A minibinder and its mutants against a bacterial DUF4185 domain-containing protein

The starting design is a 67-residue minibinder that lays two helices and their connecting loop across a surface made mostly of loops on its target, a bacterial DUF4185 domain-containing protein. All structures and binding outcomes here are computed predictions, not experimental observations.

Target sequence: MKWKNALYAGMILLLCGCAGGSKVNPLLDATDKSFLLKGMTGVEQVSQLTGESSPNRTDQYAVYGTDLGSMMNDGERTYFVFGDTFGERAPDQTGGGGSYWRSNTIAYTTDAHPADGIAFEGMITDEFGTAKELLPSAKIDYEEMTKIPTHGIAAGGALYLYYMSVNHWGDQGKWDANYSSVAKSTDNGETWELQDRLRWPGDSNFIQVSPYKVENETGGSDIYFWGIPSGRFGGVQLMKVGEEHIENMSEYRYYSGLNDDGSPRWSADMKDARYVVDDTVGELSVVWNSYLERWLMTYLKEGRGVVIREGMTPWGPWGEPLDLVRAEDYPGLYGPYMNDRFTENDGQTIYFTLSLWDPYNVFWFKASLEK

Starting design: MTREEKKELFRVLYRILLKIFDDLFVELVEDNNLRGKPYAPKAYEFYRTFDAYNEKFREIYKKFLEL

In silico complex, binder last:
Amino acid sequence: MKWKNALYAGMILLLCGCAGGSKVNPLLDATDKSFLLKGMTGVEQVSQLTGESSPNRTDQYAVYGTDLGSMMNDGERTYFVFGDTFGERAPDQTGGGGSYWRSNTIAYTTDAHPADGIAFEGMITDEFGTAKELLPSAKIDYEEMTKIPTHGIAAGGALYLYYMSVNHWGDQGKWDANYSSVAKSTDNGETWELQDRLRWPGDSNFIQVSPYKVENETGGSDIYFWGIPSGRFGGVQLMKVGEEHIENMSEYRYYSGLNDDGSPRWSADMKDARYVVDDTVGELSVVWNSYLERWLMTYLKEGRGVVIREGMTPWGPWGEPLDLVRAEDYPGLYGPYMNDRFTENDGQTIYFTLSLWDPYNVFWFKASLEK
Amino acid sequence: MTREEKKELFRVLYRILLKIFDDLFVELVEDNNLRGKPYAPKAYEFYRTFDAYNEKFREIYKKFLEL
């Protein structure tokens, strides 16, 4: 098959979930194209999303401190997914910790106006009106310290939440995982069922994932997952699965390099996986961007800050990392997560969540792409 | 009490439980110099202690709803 000819003939797949005249999401080989992104401007902390100082007043749900904030869209709703969540803290305490430890919590909203912050409509609560631990963890060091959601996606009328089981935190940024897996909700995030038949080994490259749904050539959808191992010092590999097969481990395919004609190879064997980004990568997020008509990947680069890369296709080539948020401007930053629902100026302005360790809360940020 | 009145009572009691543990955590941090050390062994002992009382409280709640 002449894959390069199909690319030059302008075969374009529609971007799933981008109603309202969004650009097609091309899975095209772009090896003869130049990167467009020159830098980021207008970096701004727009609002605080969590904590008693937030307009969202998440302390009403016993959420005084939390982190992360990956997002998933389902219909008009956006879900914000948090990691280790705590109750009230001493006034002078910095960093994580507190009473009432829940390994994971979720807020939701139908707010579509990112410029003045995001107003949560609520959190998923227990019978006492406090934010509910969705995926219970053992909370035992060297067995399972916590279950941390890394990202989720709506598929097949359900919500799927990918998470890691943390064995031990260890040195900064170098935690050990037992495995990663997925949980499913069919009731709008109220209850979750662990899908124990879907597990990646603790030493695999798919411990922390960022999913994105792409319409395929047959009119169905594939879900792409950019993955990193436990911690913040591994590179990015790529897997995919057909949406209708998301619960079937044997249907997952791993990017294993390029064929001679430039098309991607896909293997059923995770050991054949190849890096799409060879860097030290922490918490990551990948979206299609309509302004560039390219992929964007943000991640924490430990010791530097949040960086961003432009990608031609899901498997690359990926451009050089550019600064998005510098660590010296926002000490203790981590957990940058984008959502392509929240942009302005045809995708030129992007919005993302960002955690700050000292307040141990989640913030709403924006920045503009510069060509 | 009606079932709804029992539920409301337990929401109030739960907030009291949370406040007790919040105050105890503050004392633990002060007594053991645990600022910036949320995963120290004594912090973990506290977290497990809270979980045990939280689980017991929820068991009591479920039983009282049946009365």

The binder's first helix runs past target Phe128, Tyr100 and Glu88, and its loop reaches target Asp92 and Trp169. Its second helix returns over target Trp101 to Asp126, Glu127 and Phe128. Every residue numbered above 67 belongs to the target. Each mutant is made from, and compared with, the best design so far, called the working design.

As a result of p.Tyr14Asp, predicted affinity decreases sharply. Binder Tyr14 hydrogen-bonds to target Tyr100 and rests against Tyr100, Phe128 and Thr130, whereas aspartate keeps only the Phe128 contact. A short, charged side chain seems a poor match for this aromatic patch, and tyrosine stays.

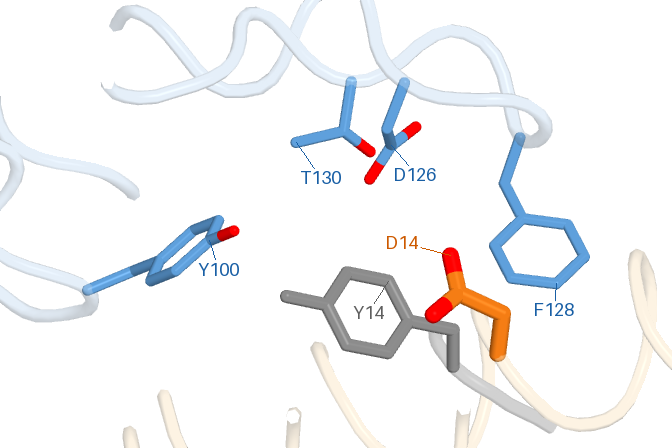
The p.Tyr14Asp change beside target Tyr100, Phe128 and Thr130, with the old side chain gray, the new one orange and target residues blue. Each close-up shows one of several predicted models, with close polar atoms joined by dashes; the text counts only contacts that most of the models share.

In the p.Asp51Glu mutant, modelled recognition of the target is about equal to that of the working design. Binder Asp51 only grazes target Lys139, and the longer glutamate finds no lasting partner. Little is at stake, and the change is dropped.

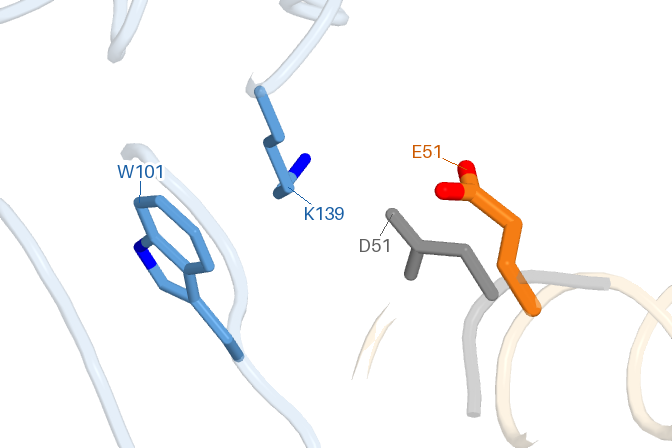
The p.Asp51Glu change with target Trp101 and Lys139.

The binder is next modified through p.Phe50Leu, and its predicted affinity falls. Phenylalanine lies against target Tyr100, while leucine meets Ser99 instead, and binder Phe46 loses its own Ser99 contact. Losing touch with Tyr100 is the likely cost, and Phe50 remains.

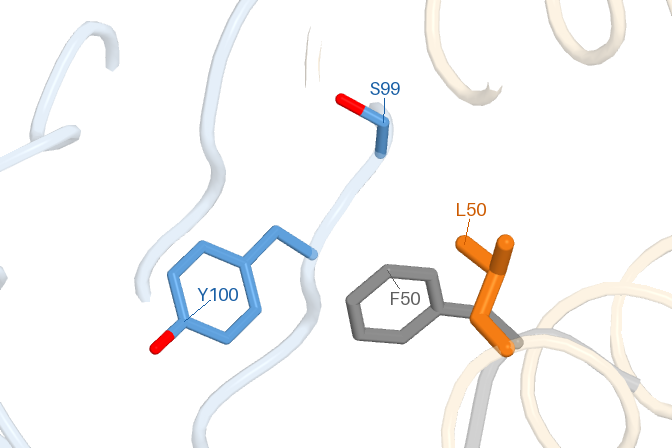
The p.Phe50Leu change with target Ser99 and Tyr100.

With p.Asp22Ala included, the binder is expected to outbind the working design. Aspartate hydrogen-bonds to target Ser99 but holds a negative charge close to Glu88. Alanine gives up that bond while still touching Glu88, and binder Tyr47 gains a hydrogen bond to the Gly98 backbone. Relief of charge repulsion probably outweighs the loss, and the change joins the working design.

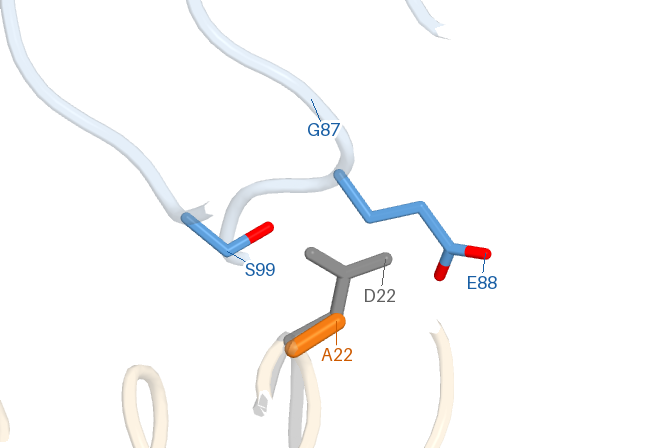
The p.Asp22Ala change with target Gly87, Glu88 and Ser99.

The binder with p.Phe25Ile is a weaker predicted hit than the working design. Both side chains meet target Gly98 and Ser99, so the contacts do not explain the drop. A flat ring may cover this stretch of backbone better than a branched chain, and isoleucine is not kept.

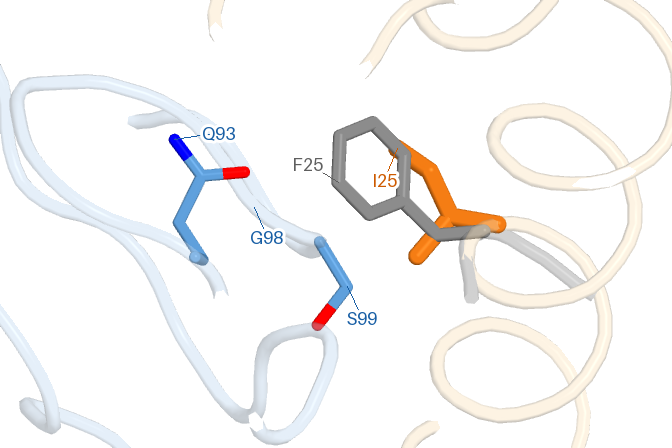
The p.Phe25Ile change with target Gln93, Gly98 and Ser99.

After p.Gly36Leu, computed affinity roughly holds. Glycine in the binder's loop brushes target Thr94, and leucine makes no stable contact. Binder Arg35 loses its salt bridge to Asp92, among other loop contacts, while Arg48 gains a hold on Lys139. These shifts may cancel out, and glycine stays.

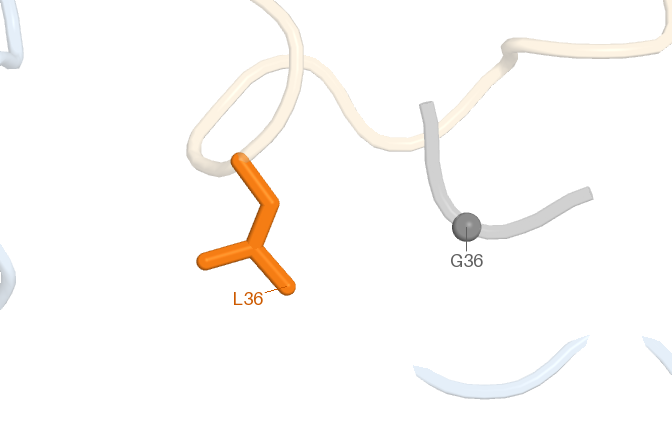
The p.Gly36Leu change, with the old binder laid onto the new pose and no target residue near enough to draw.

In the p.Tyr14Leu + p.Asp51Asn + p.Phe57Lys mutant, predicted recognition is far poorer than in the working design. The binder cannot be placed reliably on the target, so its new contacts are unknown. Removing the Tyr14 and Phe57 rings from around target Phe128 is a plausible cause, though no change is isolated. None is kept.

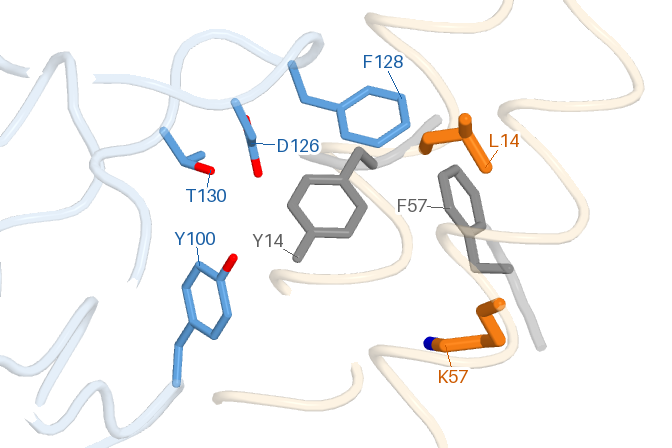
The p.Tyr14Leu + p.Phe57Lys changes with target Tyr100, Asp126, Phe128 and Thr130.

When the binder is modified through p.Arg58Leu, its modelled affinity falls steeply. Arginine forms salt bridges with target Asp126 and Glu127 and leans on Phe128. Leucine preserves only the Phe128 contact, which suggests that charge pairing with this acidic loop is what matters. Arginine is retained.

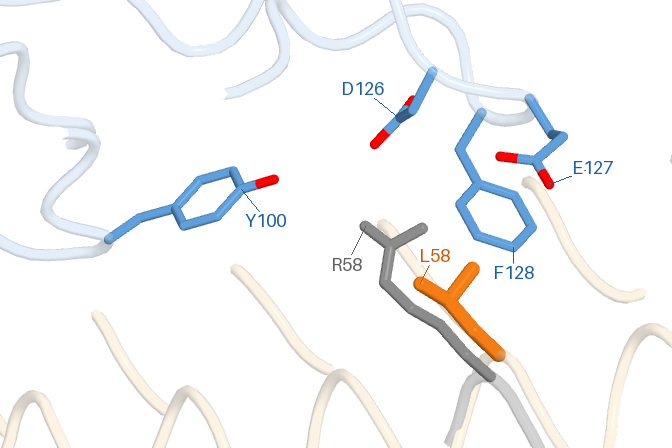
The p.Arg58Leu change with target Asp126, Glu127 and Phe128.

As long as p.Phe21Gly + p.Ala22Gly + p.Phe57Val is included, the binder is predicted to underperform the working design by a wide margin. Gly21 loses a faint contact with target Ser99, Gly22 only skims Glu88 and Ser99, and Val57 no longer holds Phe128. Binder Tyr14 also lets go of Tyr100. Adjacent glycines may loosen the first helix, compounding the lost packing, and the set is discarded.

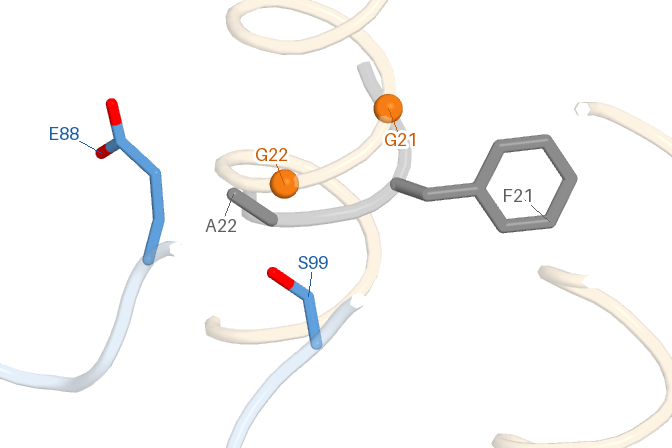
The p.Phe21Gly + p.Ala22Gly changes with target Glu88 and Ser99.

The binder with p.Tyr47Ala is a stronger predicted hit than the working design. Tyrosine's hydrogen bond to the target Gly98 backbone disappears, but alanine still touches Trp101 and adds Lys139. Binder Tyr44 gains a hydrogen bond to Trp169, Arg48 bonds to the Lys139 backbone, and Pro38 meets Trp357, although Tyr39 loses its Asp84 bond and Met145 contact. A smaller side chain may let the second helix settle more comfortably. The change is carried forward.

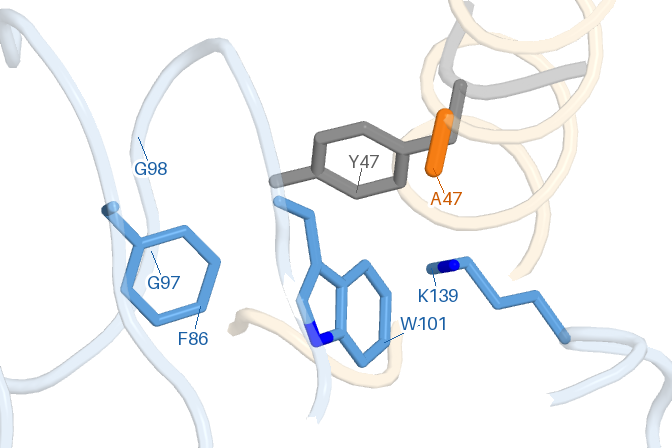
The p.Tyr47Ala change with target Gly98, Trp101 and Lys139.

As a result of p.Arg11Ser + p.Lys19Glu + p.Phe25Arg, computed affinity decreases greatly. Ser11 scarcely reaches target Glu127 and Phe128, which arginine engages, and Glu19 replaces a salt bridge to Glu88 with a like charge. Arg25 keeps the Gly98 and Ser99 contacts and adds a backbone hydrogen bond, but the whole binder shifts. The charge reversal is a reasonable, unproven suspect, and all three changes are dropped.

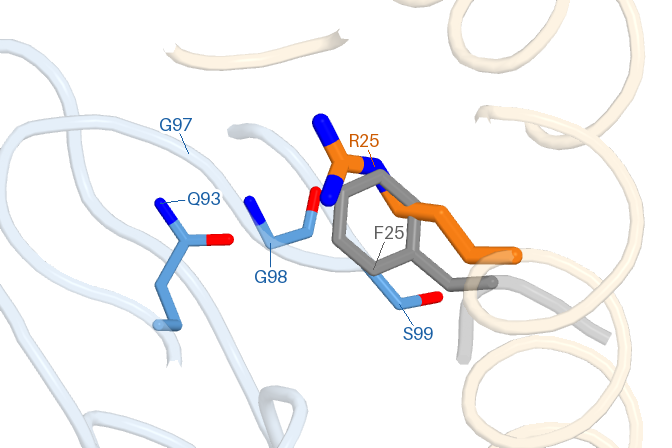
The p.Phe25Arg change with target Gly97, Gly98 and Ser99.

In the p.Tyr14Phe + p.Tyr44Leu + p.Tyr61Lys mutant, modelled recognition is poorer than in the working design. Phe14 preserves the ring contacts but cannot hydrogen-bond to target Tyr100. Leu44 stays on Trp101 and Met145 while losing Lys139 and the bond to Trp169, and Lys61 forms a salt bridge with Glu127 while still touching Phe128. The lost hydrogen bonds may outweigh the new charge pair, and the set is left behind.

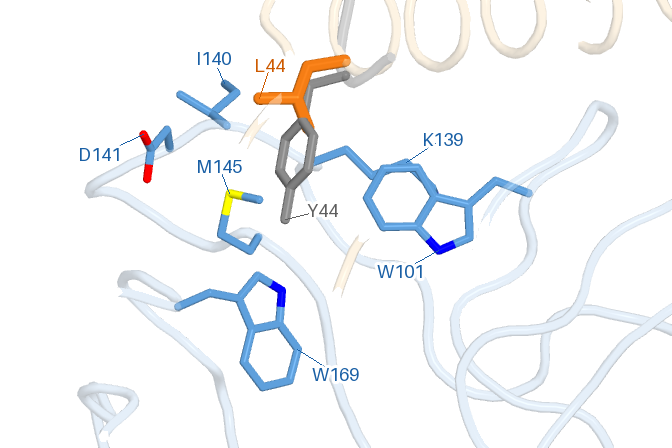
The p.Tyr44Leu change with target Trp101, Lys139, Met145 and Trp169.

Modified through p.Arg48Ile + p.Asn54Leu + p.Phe57Ile, the binder falls a long way in predicted affinity. Ile48 touches target Lys139 but loses the backbone hydrogen bond and the Ile140 contact. Leu54 gains packing against Tyr100 as binder Tyr14 loses it, and Ile57 comes away from Phe128. The cost may be spread across these sites, and the working design stands.

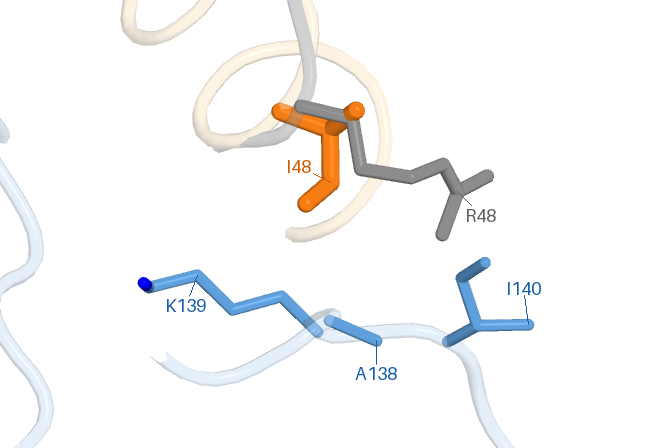
The p.Arg48Ile change with target Ala138, Lys139 and Ile140.

With p.Phe25Tyr + p.Tyr44Leu + p.Phe50Gln included, the binder is expected to outbind the working design. Tyr25 keeps a ring on target Gly98 and Ser99, extends to Gly97 and hydrogen-bonds to the Gly98 backbone. Gln50, unlike the earlier leucine, stays against Tyr100 and also bonds to its backbone. Leu44 gives up the Trp169 bond but retains Trp101, Lys139 and Met145. Elsewhere, binder Tyr39 recovers its Asp84 bond and Met145 contact, while Arg11 loses its bond to the Glu127 backbone. The new backbone bonds plausibly help, but the credit belongs to the set, which enters the working design.

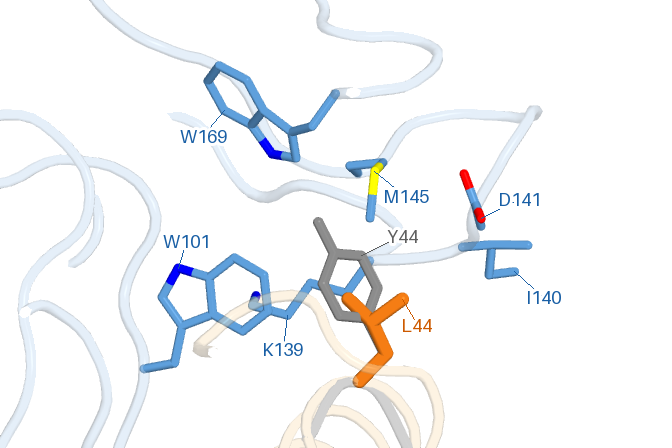
The p.Tyr44Leu change among target Trp101, Lys139, Met145 and Trp169.

The binder with p.Tyr39Phe is predicted to be a comparable hit to the working design. Phenylalanine loses the hydrogen bond to target Asp84 but still nestles among Asp84, Trp101, Met145 and Trp169. The ring appears to do most of the work, and with nothing gained, tyrosine stays.

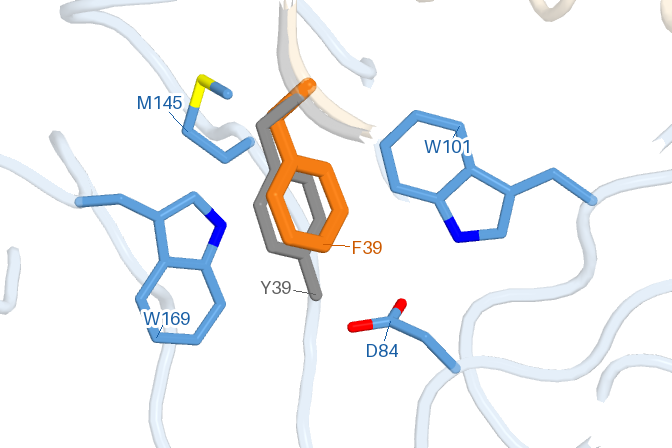
The p.Tyr39Phe change with target Asp84, Trp101, Met145 and Trp169.

After p.Phe46Tyr, modelled affinity holds about level. Either ring rests on target Ser99, and the added hydroxyl picks up no hydrogen bond to the target. The change is not adopted.

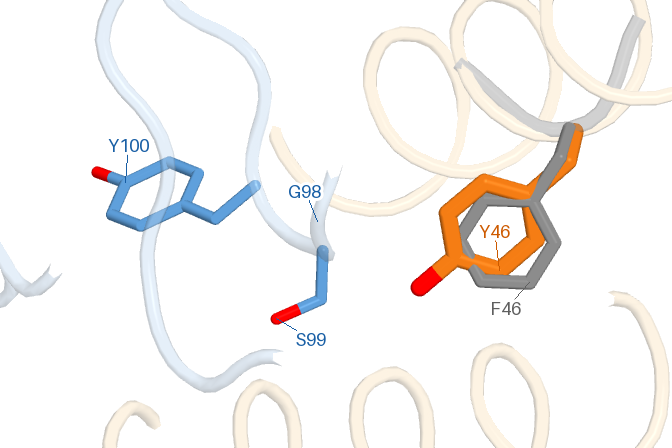
The p.Phe46Tyr change with target Gly98, Ser99 and Tyr100.

In the p.Arg11Met mutant, predicted recognition roughly equals that of the working design. By this stage binder Arg11 simply lies against target Phe128, and methionine does the same. A long side chain seems sufficient, charged or not, and arginine remains.

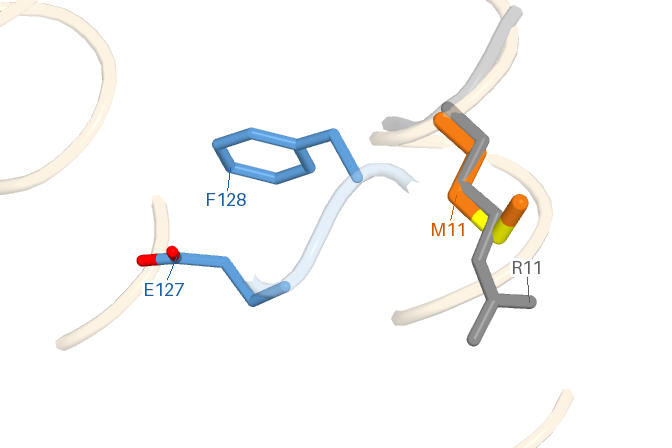
The p.Arg11Met change with target Glu127 and Phe128.

The best design overall carries p.Asp22Ala + p.Phe25Tyr + p.Tyr44Leu + p.Tyr47Ala + p.Phe50Gln. It is predicted to bind far better than the start, with a confidently modelled interface.

Final design: MTREEKKELFRVLYRILLKIFADLYVELVEDNNLRGKPYAPKALEFARTQDAYNEKFREIYKKFLEL

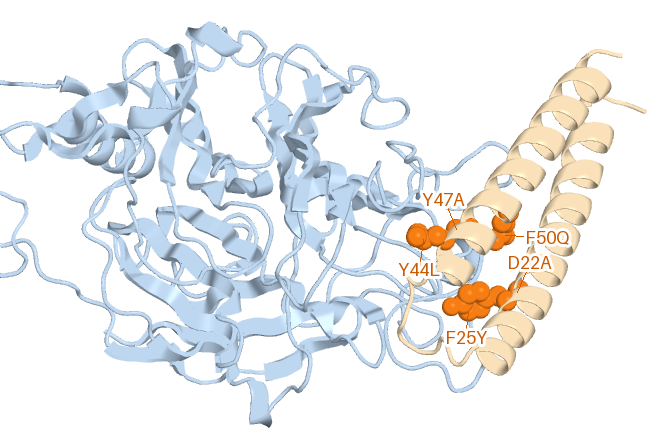
The final complex, with the target pale blue, the binder pale orange and side chains that differ from the start as orange spheres.

Against this target, the predictions favor a binder that surrounds target Tyr100 and Phe128 with rings and complements the nearby acids. Binder Tyr14 and Arg58 have the clearest support, the first for packing and hydrogen bonding, the second for pairing with target Asp126 and Glu127. Binder Phe57, Lys19 and Arg48 also look worth keeping, although they are changed only in combinations.

Along the target loop from Gly97 to Trp101, the predictions favor an aromatic residue at binder position 25 and a side chain at 50 that stays on Tyr100, ideally both bonding to the target backbone. Alanine suits positions 22 and 47, leucine is accommodated at 44, and positions 11, 36, 39, 46 and 51 tolerate the single changes tried. The features to avoid appear to be negative charge near target Glu88, lost rings at binder positions 14 and 57, lost positive charge at 58, and consecutive glycines within a helix.